Designing a minibinder against an actinomycete Fe-S oxidoreductase

The binder covers a largely hydrophobic patch on an Fe-S oxidoreductase from Actinomycetes, where a helix rich in aromatic and aliphatic side chains lies beside a glycine-containing loop. The binder itself is a helical protein of 85 residues.

Target sequence: MSDERPLFSALRAAARSSWQSTVVTALALLYARMLGAKPRFEGRTRLFIASGMRGGFARAGTTVGGVFLTGKDPSARLIRHESVHADQWARYGFTFPVRYWIEELRNPRGKNRFEIEAGLEDGGYVG

Starting binder: DEYELTEYEYDAYEREFDEYDEYAYERASGINRRLFRAARRVFRLALRLYRRARREPPGSPRARRLYAVAWIVLYVAVILKMLAA

Computed backbone of the complex, before any changes:
């Protein structure tokens, strides 16, 4: 389960080798460590999991670049869902949060195309 | 472009900040409350810059600079809100 690769290699994997998401991922890891988390790299999904945060994330957690910021240790199902958001960060780069926000405004919750792509059931959007 | 905002969308987002569930806000962590307040403050600055840009002659260099700065400021607000709520 745990990946023994160096931090640099894990950072690039989490960002899906996107230069913009690499920058975002590095900043998110720093943010998480400043808020007391010790991120672990989940090798199958290529996602950093920064659990144990007391706040600084929305709802069940927030994926920023290749880092999932959360309070409780997440289920494998949720990790799979959030790893698709990491793919989306890599695909759209810096513009992703604005694209997500506009989509959420127009098509909220389970109608949001980014959430549909990530898997509604895995993300808790049973409906 | 789908990520460019109109005044209509700025107004919709302003209403979202104004209608944020007070109950949820008061139960949020201190960090999340600070992030939300920062996001709201930064968003209001973006809206002010956007409205200022609209008063300039269309296509003028000043209008273009103001729209660009408003967009950058809005981006910061979006990031802060994503972390807070």

At the outset, the binder's first and third helices lie against the target helix, while its second and third hydrogen-bond to the loop. All structures and outcomes here are computed predictions, not laboratory measurements. Each mutant is made from the running best and compared with it.

1. E4Q removes the charge from binder Glu4, a first-helix residue with no lasting contact with the target. The predicted verdict: probably a neutral change. Gln4 makes no lasting contact either, which likely explains the indifference. The starting design remains the running best.

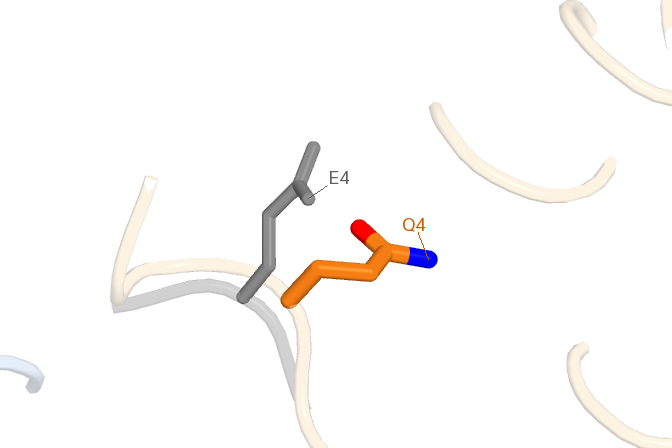
E4Q, with the old side chain gray and the new one orange; target residues, blue in close-ups, are too distant to appear. Throughout, dashed lines are the polar contacts of just the one model drawn; the text counts only contacts that most of the models share.

2. D11E and N32Q each lengthen a binder side chain. Asp11 has no regular partner, but Asn32, in the second helix, hydrogen-bonds to the backbone of target Gly56 and Phe57. The predicted outcome is a large loss of binding. No reliable bound arrangement emerges. Those backbone bonds may need asparagine's exact reach, although the edits are not tested separately. Both are dropped.

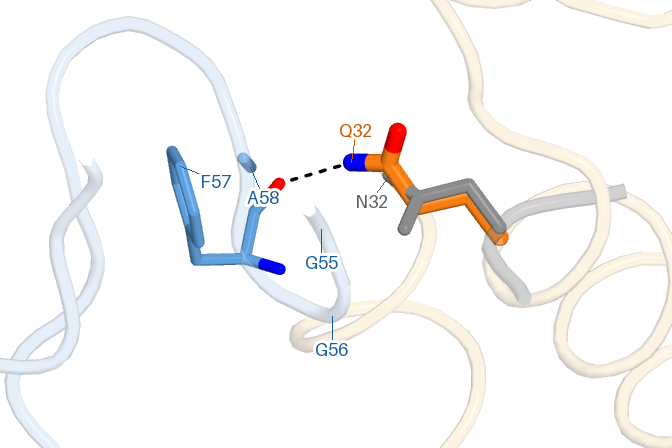
N32Q beside target Gly55, Gly56, Phe57 and Ala58.

3. Y13M and W71Y replace two binder aromatics. First-helix Tyr13 rests against and hydrogen-bonds to target Trp101, and third-helix Trp71 touches target Val98. The pair, placed in the running best, seems favorable to modelled binding. Met13 lies against both Trp101 and Leu105 of the target, while Tyr71 has no consistent contact. Flexible methionine may suit this hydrophobic surface, but either edit could be responsible. Both are carried forward.

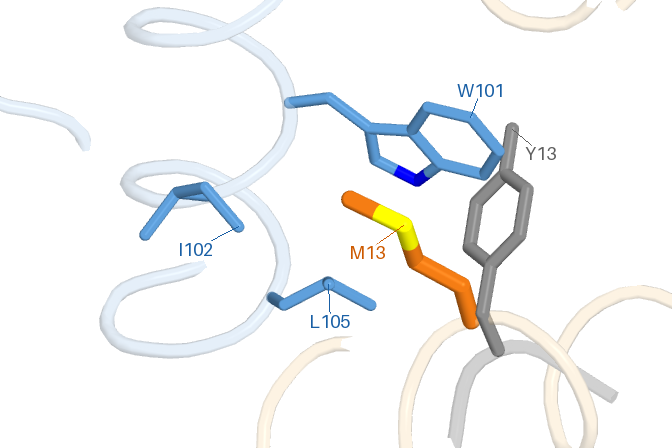
Y13M with target Trp101, Ile102 and Leu105.

4. Y75W and A84R alter the third helix. Binder Tyr75 touches target Phe94, Pro97 and Val98 and hydrogen-bonds to the Phe94 backbone, while Ala84 grazes target Ala58. As a variant of the running best, this is predicted to be a much weaker binder. Trp75 keeps the hydrogen bond, and Arg84 gains a backbone bond to Ala58. However, binder positions 75 and 78 lose Val98, and binder Asn32 loses its bond to target Phe57. Added bulk may disturb the fit. Neither edit is kept.

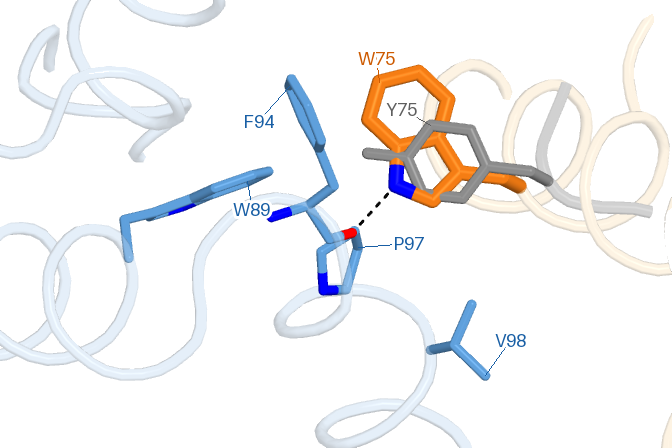
Y75W among target Trp89, Phe94, Pro97 and Val98.

5. V78S and K81M also fall in the third helix. Binder Val78 sits on target Pro97, Val98 and Trp101, and binder Lys81 leans on the same tryptophan. Against the running best, the pair is predicted to leave a far poorer binder. Both new residues keep those partners, but binder Glu16 loses Trp101 and binder Tyr75 loses its hydrogen bond. Burying serine's hydroxyl against nonpolar groups may be costly, though K81M could contribute. Both are discarded.

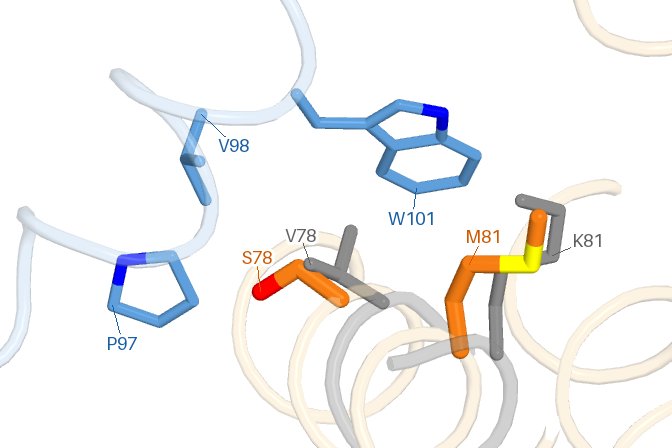
V78S and K81M against target Pro97, Val98 and Trp101.

6. M13L changes binder Met13, which spans target Trp101 and Leu105. This mutant's computed binding is weaker than that of the running best. Leu13 touches the same pair, while binder Met82 loses target Val64. The contacts explain little, though branched leucine may adapt less well than methionine. Met13 stays.

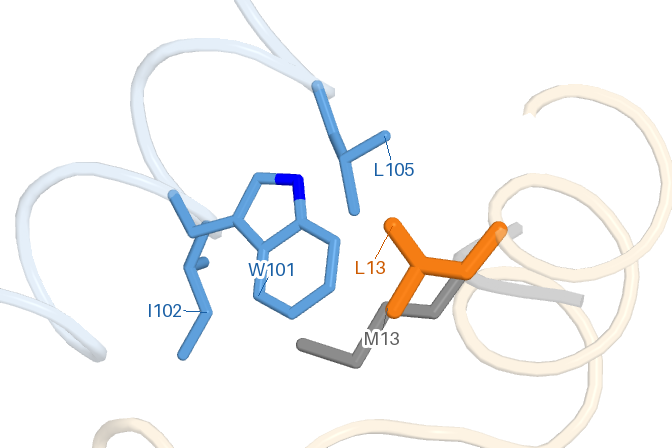
M13L beside target Trp101, Ile102 and Leu105.

7. F17Y and K81I change binder Phe17, in the first helix, and Lys81, both of which touch target Trp101. The prediction: probably a much worse binder. The mutant cannot be placed on the target with confidence. An added hydroxyl or a stiff, branched side chain may spoil the fit around that tryptophan. Neither edit is retained.

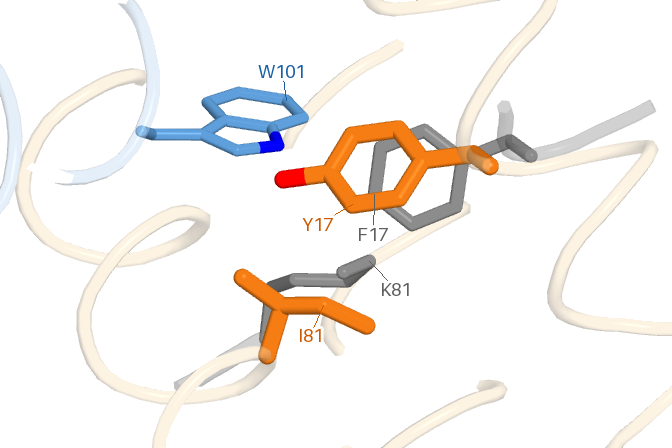
F17Y and K81I around target Trp101.

8. Y75A and V78M redistribute bulk along the third helix. Binder Tyr75 and Val78 share target Pro97 and Val98, with the former also bonding to target Phe94 and the latter touching target Trp101. The outcome is a gain in predicted binding. Ala75 only brushes the surface, while Met78 keeps valine's partners and adds a backbone hydrogen bond to Trp101. Binder Tyr3, Leu35 and Tyr71 gain contacts, and binder Glu16 and Phe17 lose Trp101. Shrinking one side chain while extending its neighbor may let the helix settle better. This mutant becomes the running best.

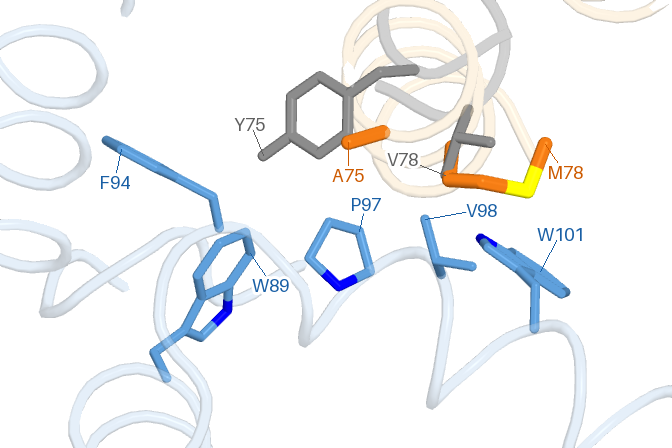
Y75A and V78M with target Trp89, Phe94, Pro97, Val98 and Trp101.

9. Y3D and K81L affect opposite ends of the binder chain. Tyr3 touches target Arg99 and Ile102 and hydrogen-bonds to target Arg113, while Lys81 rests on target Trp101. The pair appears unfavorable to predicted binding. The binder docks differently, with Asp3 disengaged and Leu81 on target Pro97, Val98 and Trp101. Leucine may compete for the patch that binder Met78 occupies in the running best. Both edits are dropped.

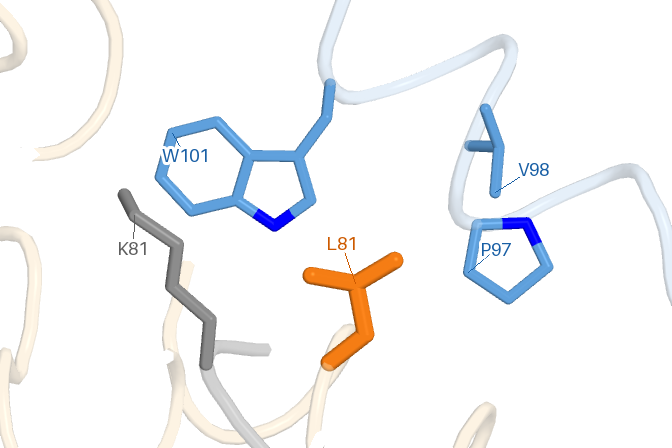
K81L with target Pro97, Val98 and Trp101.

10. L5R and L35R put charges in place of two binder leucines: first-helix Leu5, on target Ile102, and second-helix Leu35, on target Gly56. This variant is expected to bind far more weakly than the running best. No trustworthy complex emerges. Arginine is costly to shield from water, so one or both sites probably reject it. The leucines stay.

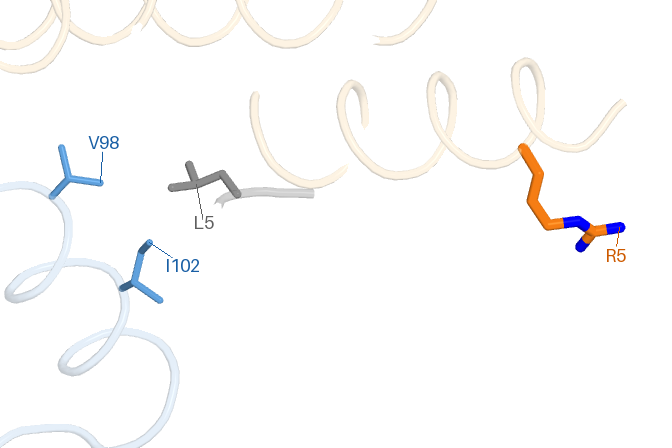
L5R near target Val98 and Ile102, with the mutant laid onto the earlier design's pose.

11. Y3W and A85F enlarge binder Tyr3, which meets target Arg99, Ile102 and Arg113, and the binder's terminal Ala85, which skims target Ala58 and Arg59. Against the running best, they are predicted to leave binding about unchanged. Trp3 keeps only Arg99, and Phe85 hardly reaches Ala58, so the larger rings probably bury little extra surface. Neither is adopted.

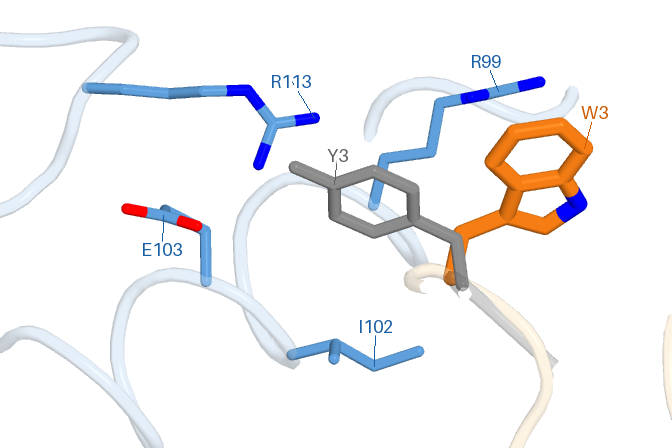
Y3W near target Arg99, Ile102, Glu103 and Arg113.

12. R34A trims binder Arg34, a second-helix residue without a persistent target partner. Computed binding is on par with that of the running best. Ala34 also stays clear, suggesting that this position contributes little to the interface. The running best stands.

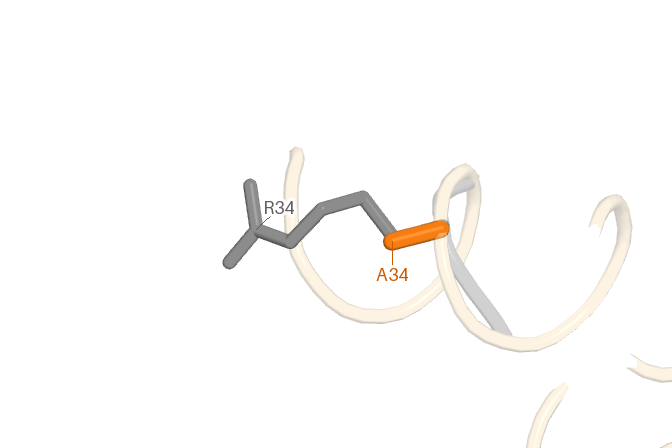
R34A, with no target residue near enough to draw.

13. Y3E places an acid where binder Tyr3 contacts target Arg99, Ile102 and Arg113. The predicted verdict: probably neutral. Glu3 forms a salt bridge with Arg99, and binder Asp1 gains a backbone hydrogen bond to it. Charge pairing may roughly repay the lost ring contacts. Tyr3 is retained.

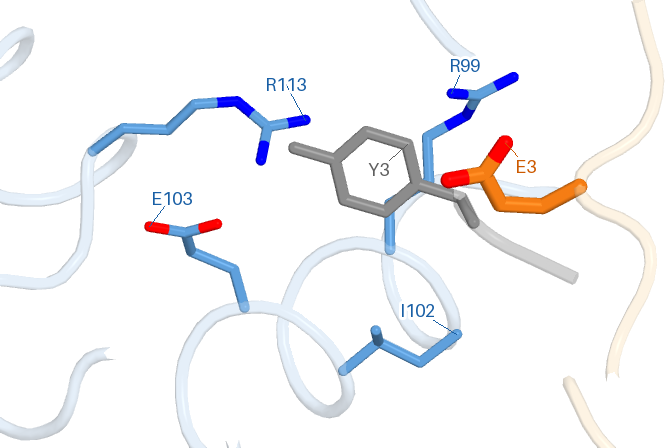
Y3E near target Arg99, Ile102, Glu103 and Arg113.

14. A12S and L35E make two binder positions polar: Ala12, against target Leu105, and Leu35, against target Gly56. The modelled outcome is a large loss of binding. The binder shifts, leaving Ser12 scarcely touching Leu105 and Glu35 against target Phe57, and binder Asn32 loses its bond to Gly56. Together with mutant 10, this suggests that position 35 dislikes charge of either sign, though neither mutant isolates it. Both edits are discarded.

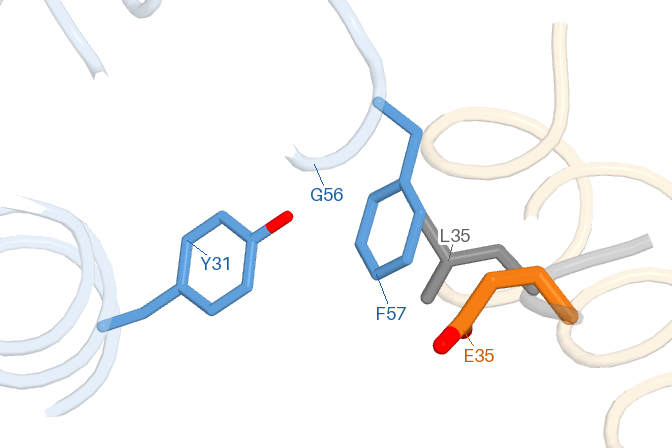
L35E beside target Tyr31, Gly56 and Phe57.

15. Y3H and K81V replace binder Tyr3, by target Arg99, Ile102 and Arg113, and binder Lys81, on target Trp101. In the running best, they seem strongly unfavorable to predicted binding. The binder sits differently, with His3 off the target and Val81 on target Pro97 and Trp101. Because position 3 tolerates both tryptophan and glutamate, losing Lys81 is the likelier cause. Neither edit is kept.

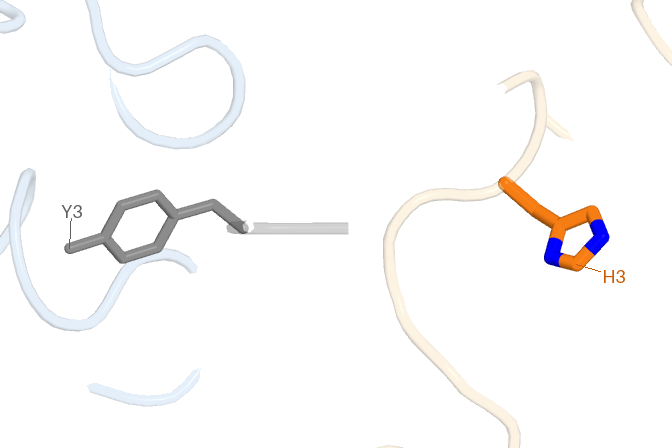
Y3H, with the old binder laid onto the new pose and no target residue close enough to show.

16. E16Y and S29A change binder Glu16, now without a steady partner, and Ser29, a binder loop residue just touching target Gly55. The variant is predicted to bind about as well as the running best. Tyr16 lies against target Trp101 and Leu105 and hydrogen-bonds to their backbones, while Ala29 makes no lasting contact. Binder Met13 loses Trp101 and binder Tyr3 loses its hydrogen bond, so gains and losses may cancel. The running best is unchanged.

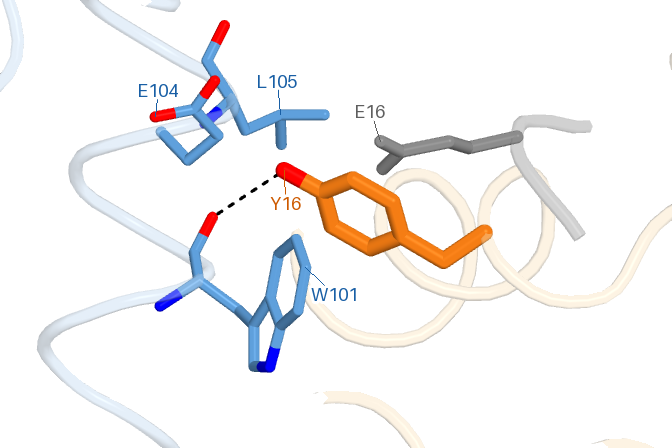
E16Y with target Trp101, Glu104 and Leu105.

17. M82Y and L83Y put rings at the end of the third helix. Binder Met82 nestles among target Phe96, Pro97, Tyr100 and Trp101, with a backbone bond to target Thr62. Binder Leu83 touches target Tyr31 and Thr62 and pairs its backbone with target Phe57 and Ala58. The edits are predicted to leave a far poorer binder than the running best. No dependable binding geometry results, perhaps because one or both snug sites cannot fit tyrosine. Both edits are rejected.

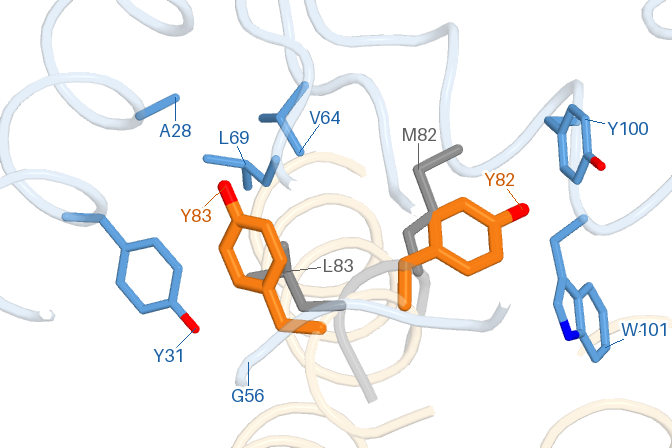
M82Y and L83Y among target residues including Tyr31, Val64, Tyr100 and Trp101.

18. E9F replaces binder Glu9, in the first helix, which touches target Leu105 and forms a salt bridge with target Arg106. This mutant's predicted binding is stronger than that of the running best. Phe9 covers target Trp101, Ile102 and Leu105, and binder Met13 regains Leu105, although binder Tyr3, Leu5 and Ala12 give up contacts. Burying hydrophobic surface probably outweighs a salt bridge that competes with water. The edit is carried forward.

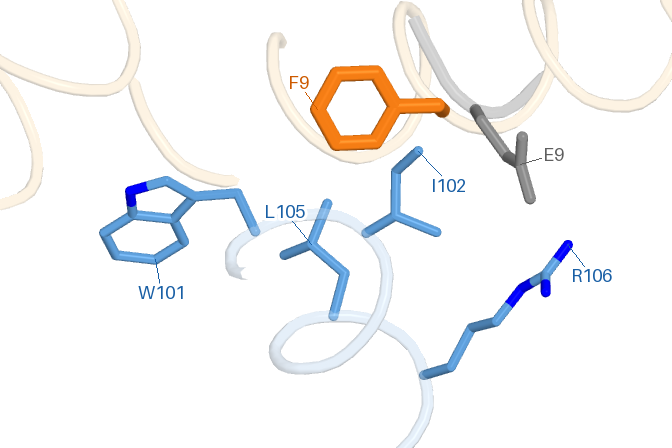
E9F with target Trp101, Ile102, Leu105 and Arg106.

The overall best is mutant 18, which carries E9F, Y13M, W71Y, Y75A and V78M. Its predicted binding is far better than that of the starting design, and its interface is modelled with confidence.

Final binder: DEYELTEYFYDAMEREFDEYDEYAYERASGINRRLFRAARRVFRLALRLYRRARREPPGSPRARRLYAVAYIVLAVAMILKMLAA

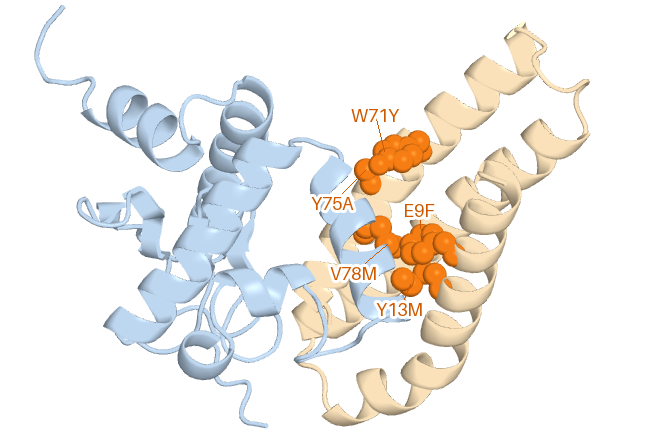
The final complex, with the target pale blue, the binder pale orange and the side chains that differ from the start as orange spheres.

The predictions favor a binder that surrounds target Trp101 and its helical neighbors with nonpolar side chains. On the binder, that means phenylalanine at 9, methionine rather than leucine at 13, and methionine at 78 paired with a small residue at 75. Binder Tyr71, Leu74 and Ile79 extend this surface, and Met82 and Leu83 fill the adjoining sites. At the target loop, the favored design keeps binder Asn32 for backbone hydrogen bonds, flanked by nonpolar Ile31 and Leu35. Binder positions 3, 4 and 34 look more forgiving.

The same predictions argue against charge at binder positions 5 and 35, a longer side chain at 32, tryptophan at 75, serine at 78, tyrosines at 82 and 83, and hydrophobic replacements for Lys81, although each of these warnings rests on paired edits. Above all, they favor close hydrophobic fit along the target helix that leaves the hold on the loop intact.